Interviewer: What is the target, and where does the binder sit?

Designer: It is a Clostridia protein containing a ribosomal protein eL8/eL30/eS12/Gadd45 domain. An antibody Fv is modelled against a mostly helical surface formed largely by stretches near both ends of the sequence. Nothing is measured in a lab: the structures are predicted, and each outcome is a computed judgement of the interface.

Interviewer: The target sequence is: MNNKDKVLSMLGFAQKAGKLVSGESAVKAVYKKGQIYLLILADDFGENRKKFWSHIAAEDNIPVIVVSSKKELGVAVGLSPRALLGITDKQMAIAIEKYMQ

The starting design is: VH: QVQLQESGPGLVKPSETLSLTCTVSGGFLSNALWSWIRQPPGKGLEWIGYISEDGSTDYNPSLKSRVTISVDTSKKQFSLKLSSVTAADTAVYYCARLAFVDTSIALDIWGQGTMVTVSS VL: QSALTQPASVSGSPGQSITISCTGTSSDIGNLPFVSWYQQHPGKAPKFMIYDVSNRPSGVSNRFSGSKSGNTASLTISGLQAEDEADYYCSSVRRFLEVAFGGGTKLTVL

This is the structural model for those sequences.
């Protein structure tokens, strides 16, 4: 509950390590290659967009986490506001998912 | 198993540049922030900064103006340059790995350290 | 230099338990609990003892335990032994992945 900042730090690590893609176009491209292991959605992402990505990910058994805001996700990865992130390293995805569950 | 070893000159003259290299063996450079830490004699540990395999860096603000960390992926090495040194930069210099450990982030693997003395 | 405060020294007798404190801010320990502990014998590199406040890396004795309350992390060593005499450092990894260390605590086993 009080660990949003821990999740944001883990996402920042993934970005610095080159294992995070952000933005809908980039995530879609990498997703099609089968290289997304976890999706992160901002809580203030549009509800129809959250439903769309959650549906696609569920069909492919890719976990989805809804956390924080577009602004805070952007700050965590050193970018402008981001509604959608994808983790491209399986072990990092497992660690982040395990923490949120 | 991943091992880290520091190398470089043990003596550096004031106003010159301290230059150290850390060699990574038994693993990969990916998924880590390769870090430098120092410890003046009889004193505590001070974080200097780190670098990722693709060159992303971050530095201690108090040292940032004098620090450059670089990586050579083909040699599995990363290096520290600290410019304009004074006696205050005399310390043991450690390289270390910052990585995910379970669901945490920690400096989990350290080199043996190398003493660097700044003296005329 | 140090954002984390540790006592300069603690002491105990063989077989006793001791606790070393590490106090920071909410941004160091309270809200972001990437707290680790390191043991350093004279002339040696720091040894990774505790991560994520309370977890032990493989090979670390269960005599070493960690906890947190508010902005204070604690390392407890039970069944003190002579080889536990060393310097102990806490660290935290802050939100933007800056690393902070405590000033260190010298443990003497009497």
């Amino acid at each position: 509950m009080n660990n949003k900042d821990k999740v944001l730090s883990m996402l920042g690590f993934a970005q610095k390590a080159g294992k995070l893609v952000s933005g809908e176009s980039a995530v879609k491209a990498v997703y099609k290659k089968g290289q997304i292991y976890l999706l992160i959605l901002a809580d203030d992402f549009g509800e129809n967009r959250k439903k769309f990505w959650s549906h696609i990910a569920a069909e492919d058994n890719i976990p989805v986490i809804v956390v924080s805001s577009k602004k805070e996700l952007g700050v965590a990865v050193g970018l402008s506001p981001r509604a959608l992130l994808g983790i491209t390293d399986k072990q990092m995805a497992i660690a982040i998912e395990k923490y949120m569950q | 198993q991943v091992q880290l070893q520091e190398s470089g000159p043990g003596l550096v003259k004031p106003s010159e540049t301290l230059s150290l290299t850390c060699t990574v063996s038994g693993g990969f450079l990916s998924n880590a922030l390769w870090s430098w830490i120092r410890q003046p004699p009889g004193k505590g540990l001070e974080w200097i900064g780190y670098i990722s395999e693709d060159g992303s860096t971050d530095y201690n603000p108090s040292l940032k103006s004098r620090v450059t960390i670089s990586v050579d992926t083909s040699k599995k090495q990363f290096s520290l340059k600290l410019s304009s040194v004074t006696a205050a930069d005399t310390a043991v210099y450690y390289c270390a790995r910052l990585a995910f450990v379970d669901t945490s982030i920690a400096l989990d693997i350290w080199g043996q350290g190398t003493m660097v003395t700044v003296s005329s | 230099q140090s954002a984390l405060t540790q006592p300069a020294s603690v002491s105990g007798s063989p077989g006793q338990s001791i606790t070393i404190s590490c106090t920071g801010t909410s941004s160091d320990i309270g809200n972001l609990p990437f707290v680790s502990w390191y043991q350093q014998h004279p002339g040696k590199a720091p040894k990774f003892m505790i991560y994520d406040v309370s977890n032990r890396p493989s090979g670390v004795s269960n005599r070493f335990s960690g906890s947190k309350s508010g902005n204070t992390a604690s390392l407890t060593i039970s069944g003190l032994q002579a080889e536990d005499e060393a310097d102990y450092y806490c660290s935290s990894v802050r939100r933007f992945l800056e690393v902070a260390f405590g000033g260190g605590t010298k443990l003497t086993v009497l």

How do we name residues?

Designer: Numbering runs sequentially along each chain, without an antibody numbering scheme. Binder residues are marked heavy or light; all others are the target's.

Interviewer: The first step is heavy Asn31→Gly, in CDR-H1. The asparagine hydrogen-bonds to Asp89 and rests against Met92. What happens?

Designer: The design ranks higher, and the substitution stays. Glycine only grazes the target, but heavy Ser30 gains a hydrogen bond to Lys19, heavy Asp58 a salt bridge to Lys16, and heavy Leu98 contact with Phe13. Removing the side chain may let neighbouring residues settle closer.

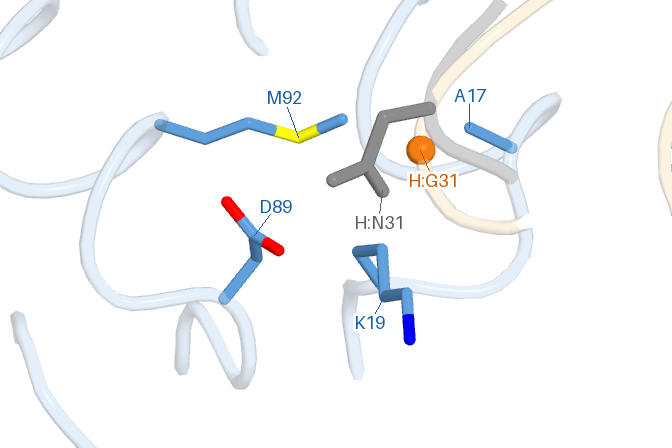
Heavy Asn31→Gly, with the old residue gray, the new one orange, and target Ala17, Lys19, Asp89 and Met92 blue. Here and below, any dashes link polar atoms that lie close in one sampled model; the description keeps to bonds found in a majority of the models.

Interviewer: What about heavy Phe100→Leu with light Pro33→Leu? The CDR-H3 phenylalanine covers Met10, Phe13, Met92, Ala95 and Ile96; the CDR-L1 proline touches Met1 and Lys6.

Designer: The ranking hardly moves, so neither is kept. Heavy Leu100 contacts Met10, Gln91 and Met92, and light Leu33 meets Asp5. New contacts with Tyr99 may offset the losses, which include the Lys19 bond.

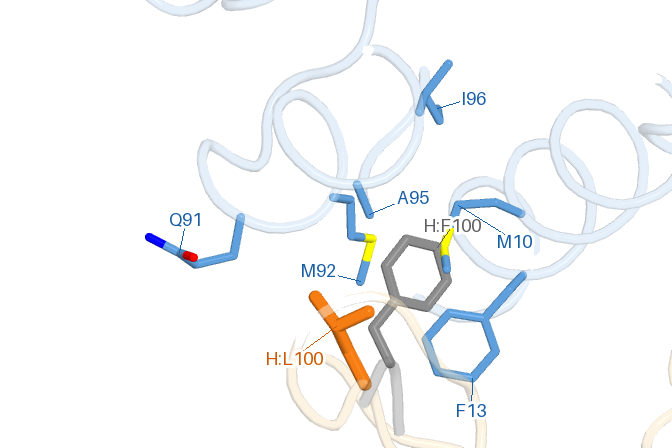
Heavy Phe100→Leu among target Met10, Phe13, Gln91, Met92, Ala95 and Ile96.

Interviewer: And heavy Ser30→Val, at the CDR-H1 serine bonded to Lys19?

Designer: It ranks far lower. Valine still touches Lys19 but has no hydroxyl to accept a hydrogen bond, which probably explains the drop.

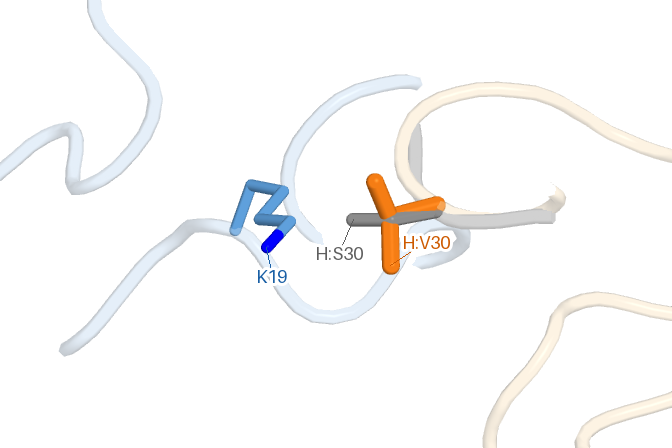
Heavy Ser30→Val beside target Lys19.

Interviewer: Light Leu32, in CDR-L1, skims Met1, Asp5, Lys6 and Ser9. What does light Leu32→Met do?

Designer: Predicted binding is essentially unchanged, and leucine stays. Methionine leans on Asp5, and light Arg95 forms a salt bridge with that aspartate, apparently to little effect.

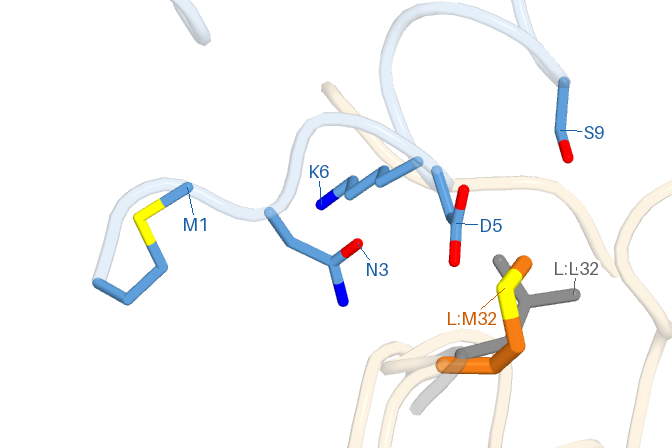
Light Leu32→Met near target Met1, Asn3, Asp5, Lys6 and Ser9.

Interviewer: How about heavy Ala99→Phe, where the CDR-H3 alanine just brushes Phe13?

Designer: That is expected to hurt. The ring adds no real contact with Phe13, and although heavy Thr103 reaches Ala95, heavy Phe100 loses Ile96. The extra bulk may shift the loop.

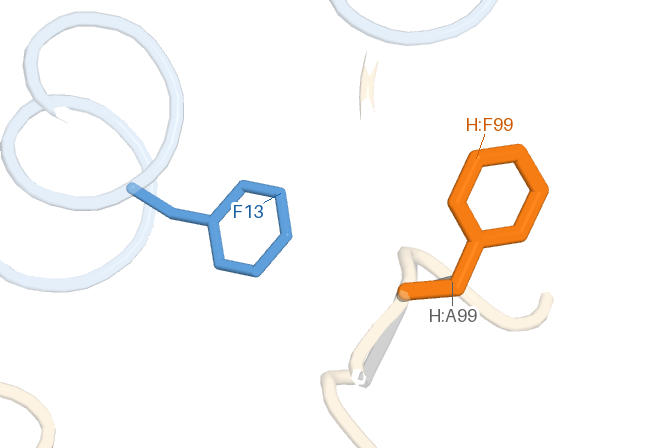
Heavy Ala99→Phe near target Phe13.

Interviewer: Take light Gly30→Leu with light Asp52→Ala. The CDR-L1 glycine has no consistent contact, while the CDR-L2 aspartate forms a salt bridge with Lys6.

Designer: This is a poorer predicted binder. Neither new residue engages the target, and the Lys19 bond and Ile96 contact disappear. Losing the charge pair is a plausible cause, though the substitutions are not separated.

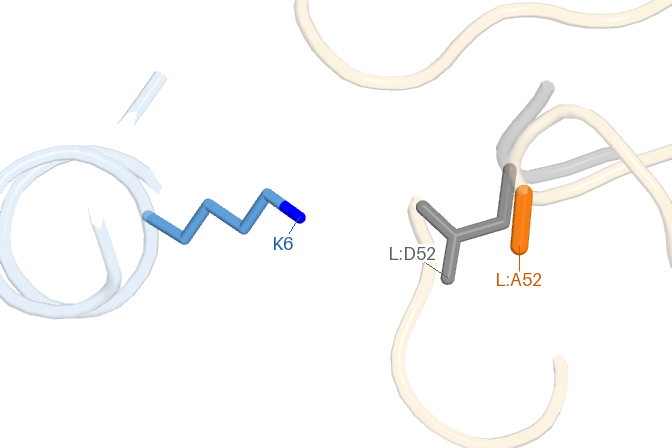
Light Asp52→Ala near target Lys6.

Interviewer: What of heavy Tyr50→Asp with light Phe96→Trp? The CDR-H2 tyrosine lies against Lys16, the CDR-L3 phenylalanine against Val75.

Designer: Together they are predicted to weaken binding greatly. Tryptophan keeps Val75, but aspartate fails to engage Lys16, and the salt bridges to Lys6 and Lys98 go. A short acid may be unable to replace a ring lying along a lysine, although either substitution could be responsible.

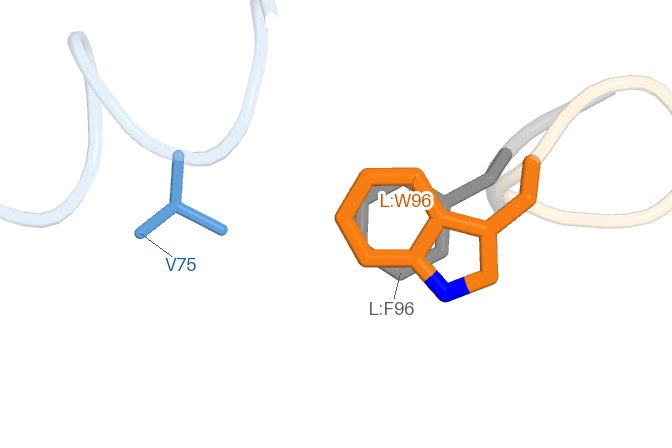
Light Phe96→Trp beside target Val75.

Interviewer: Next comes heavy Ser56→Arg with light Arg94→Ser. The CDR-H2 serine grazes Lys16; the CDR-L3 arginine has no stable target partner.

Designer: The pair ranks better and joins heavy Gly31 in the best design so far. Heavy Arg56 lies along Lys16 and hydrogen-bonds to the Gln15 backbone, while light Ser94 makes no lasting contact. Elsewhere, heavy Thr103 bonds to Lys6 and light Arg95 pairs with Asp5, though light Phe96 leaves Val75. Arginine's reach may suit backbone carbonyls at a helix end, but the serine could also contribute.

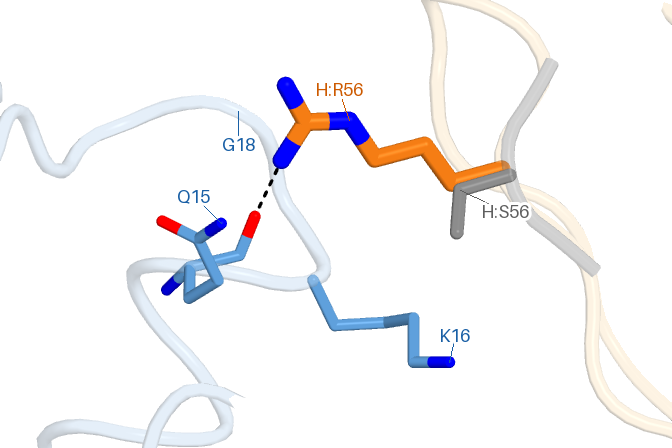
Heavy Ser56→Arg with target Gln15, Lys16 and Gly18.

Interviewer: And heavy Asp102→Glu with light Asn55→Lys? The CDR-H3 aspartate forms a salt bridge with Lys98; the CDR-L2 asparagine has no regular contact.

Designer: They rank lower. Glutamate merely brushes Ala95, the new lysine finds no partner, and heavy Thr103 loses its Lys6 bond. The longer acid may fit the bridge poorly despite its identical charge, though the added lysine may matter too.

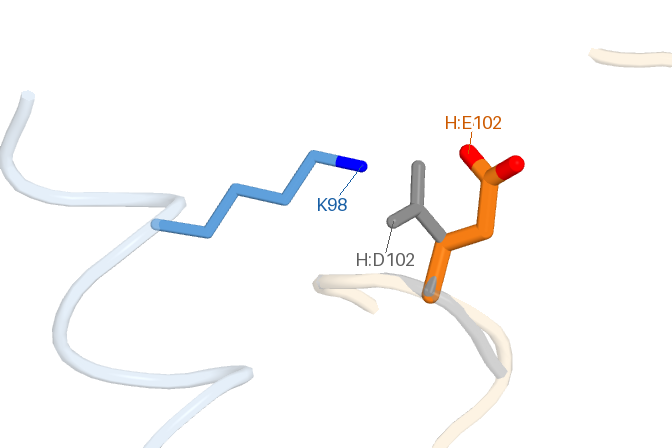
Heavy Asp102→Glu near target Lys98.

Interviewer: What does light Pro33→Leu do alone, with the proline now touching Lys6?

Designer: It ranks about level and is not kept. Leucine contacts both Asp5 and Lys6. Light-chain gains at Ser9 and Val75 may be cancelled by heavy-chain losses at Ala17 and Lys6.

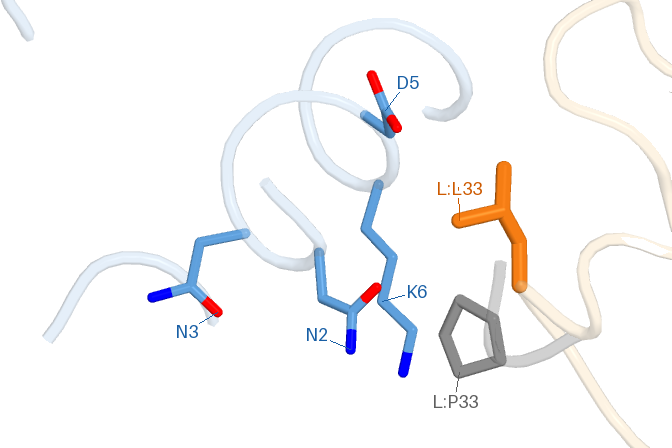
Light Pro33→Leu with target Asn2, Asn3, Asp5 and Lys6.

Interviewer: Consider heavy Ile105→Trp with light Phe34→Trp. The CDR-H3 isoleucine touches Phe13, and the CDR-L1 phenylalanine touches Lys6 and Ser9.

Designer: That ranks far worse. The binder cannot be placed reliably, so its new contacts are unknown. Two larger rings might overcrowd the interface.

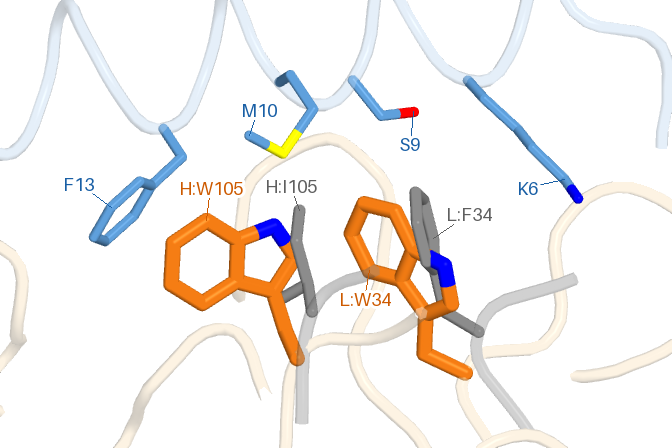
Heavy Ile105→Trp and light Phe34→Trp with target Lys6, Ser9, Met10 and Phe13.

Interviewer: How do heavy Phe100→Met and light Asp52→Pro fare? They replace the ring on the patch around Phe13 and the acid paired with Lys6.

Designer: They make a much poorer predicted binder. Methionine keeps the patch except Ile96, but proline loses Lys6, and the Lys19 bond goes too. Since an earlier step tolerates heavy Leu100, the missing charge or proline's rigid backbone seems the likelier cause, without being isolated.

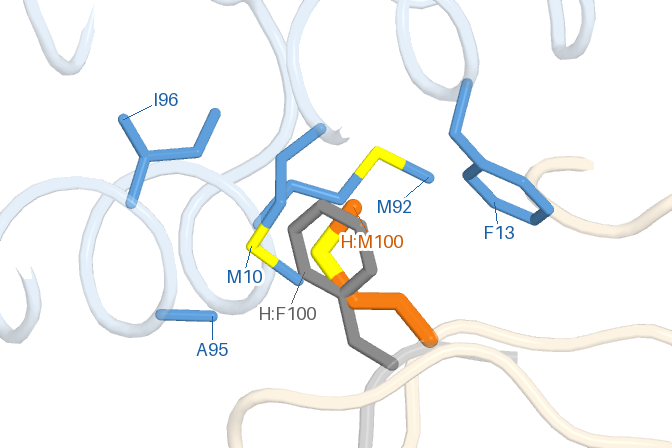
Heavy Phe100→Met among target Met10, Phe13, Met92, Ala95 and Ile96.

Interviewer: What about heavy Arg56→Gly with light Leu32→Phe? The arginine engages Gln15 and Lys16, and the leucine now rests on Asp5.

Designer: The ranking falls sharply. Neither replacement holds a target contact, and heavy Ser30 loses its Lys19 bond. Glycine cannot supply arginine's reach, and the ring may fit poorly, so both could contribute.

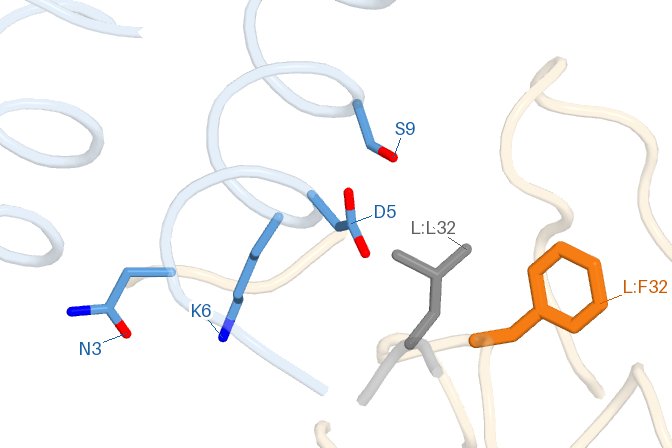
Light Leu32→Phe near target Asn3, Asp5, Lys6 and Ser9.

Interviewer: And heavy Gly31→Tyr with heavy Ser52→Thr? The glycine skims Phe13, Ala17, Lys19 and Met92; the CDR-H2 serine bonds to the Lys16 backbone and touches Ala17.

Designer: This step is expected to hurt badly. Tyrosine makes only glancing contacts, and threonine touches Lys16 without the hydrogen bond. Heavy Ser30 loses its Lys19 bond, and heavy Leu98 leaves Phe13. Added bulk at either position may prevent a close approach.

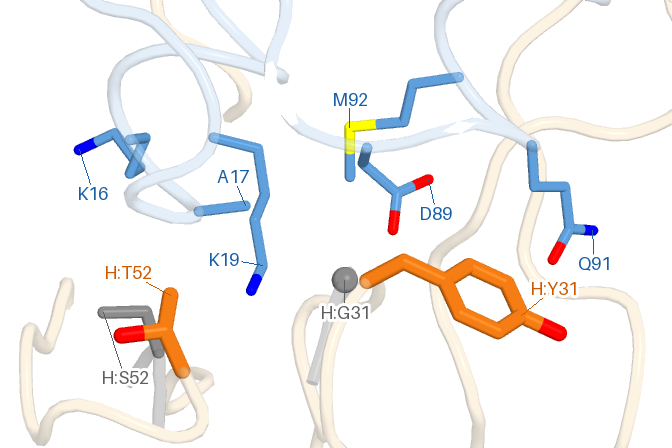
Heavy Gly31→Tyr and heavy Ser52→Thr with target Lys16, Ala17, Lys19, Asp89, Gln91 and Met92.

Interviewer: What happens with heavy Asp54→Leu and light Pro33→Leu? The CDR-H2 aspartate grazes Lys16 and Gly18, and the proline touches Lys6.

Designer: They are predicted to strengthen binding, and both are kept. Heavy Leu54 settles on Gly18, while light Leu33 spans Asn2, Asp5 and Lys6. Heavy Thr103 gains hydrogen bonds to Tyr99, though contacts with Ala17 and Ile96 are lost. Because light Leu33 alone changes little, heavy Leu54 probably matters, by itself or in combination, perhaps by covering the backbone that glycine leaves exposed.

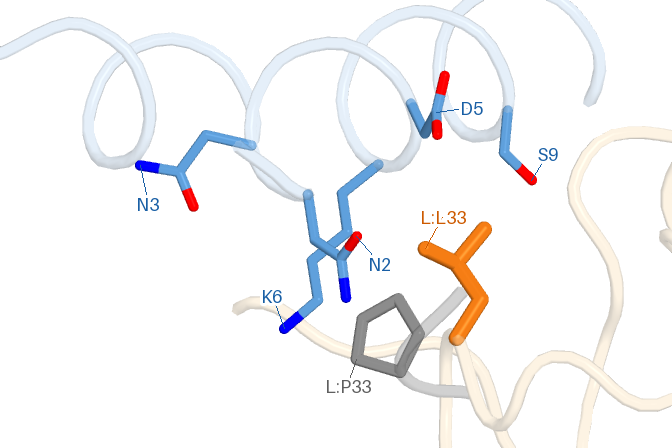
Light Pro33→Leu with target Asn2, Asn3, Asp5, Lys6 and Ser9.

Interviewer: Which design is best overall?

Designer: That one, carrying heavy Asn31→Gly, heavy Asp54→Leu, heavy Ser56→Arg, light Pro33→Leu and light Arg94→Ser. It ranks far above the start, with a confidently predicted interface.

Its sequence is: VH: QVQLQESGPGLVKPSETLSLTCTVSGGFLSGALWSWIRQPPGKGLEWIGYISELGRTDYNPSLKSRVTISVDTSKKQFSLKLSSVTAADTAVYYCARLAFVDTSIALDIWGQGTMVTVSS VL: QSALTQPASVSGSPGQSITISCTGTSSDIGNLLFVSWYQQHPGKAPKFMIYDVSNRPSGVSNRFSGSKSGNTASLTISGLQAEDEADYYCSSVSRFLEVAFGGGTKLTVL

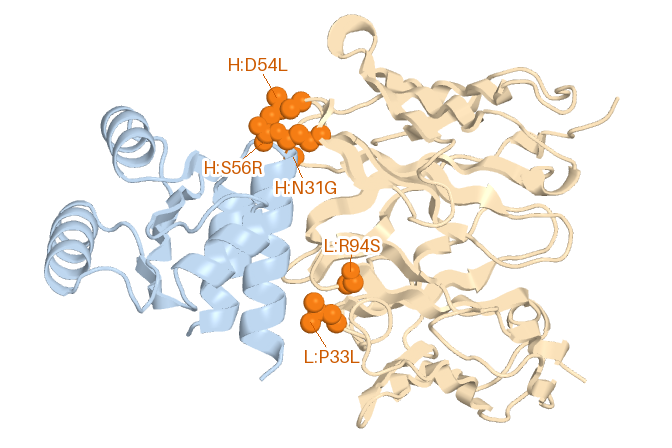
The whole final complex, with the target pale blue, the binder pale orange, and side chains that differ from the start as orange spheres.

Interviewer: What does this target want from a binder?

Designer: The predictions favor a hydrophobic core over Met10, Phe13, Met92 and Ala95, supplied by heavy Leu33, Leu98, Phe100 and Ile105 together with light Leu97. Heavy Thr103 adds bonds to Tyr99, while light Phe34 and light Arg95 line the first helix.

From Gln15 to Lys19, they favor a close fit: glycine at heavy 31, small hydroxyls at heavy 30 and 52, an aromatic ring at heavy 50, a nonpolar side chain at heavy 54 and a long hydrogen-bond donor at heavy 56. An acid at light 52 appears to suit Lys6.

They disfavor removing those polar partners, adding bulk at heavy 31 or 99, and placing tryptophans at both heavy 105 and light 34. Many of these preferences come from paired substitutions, so those at heavy 30, 31 and 99, each changed alone, have the clearest support.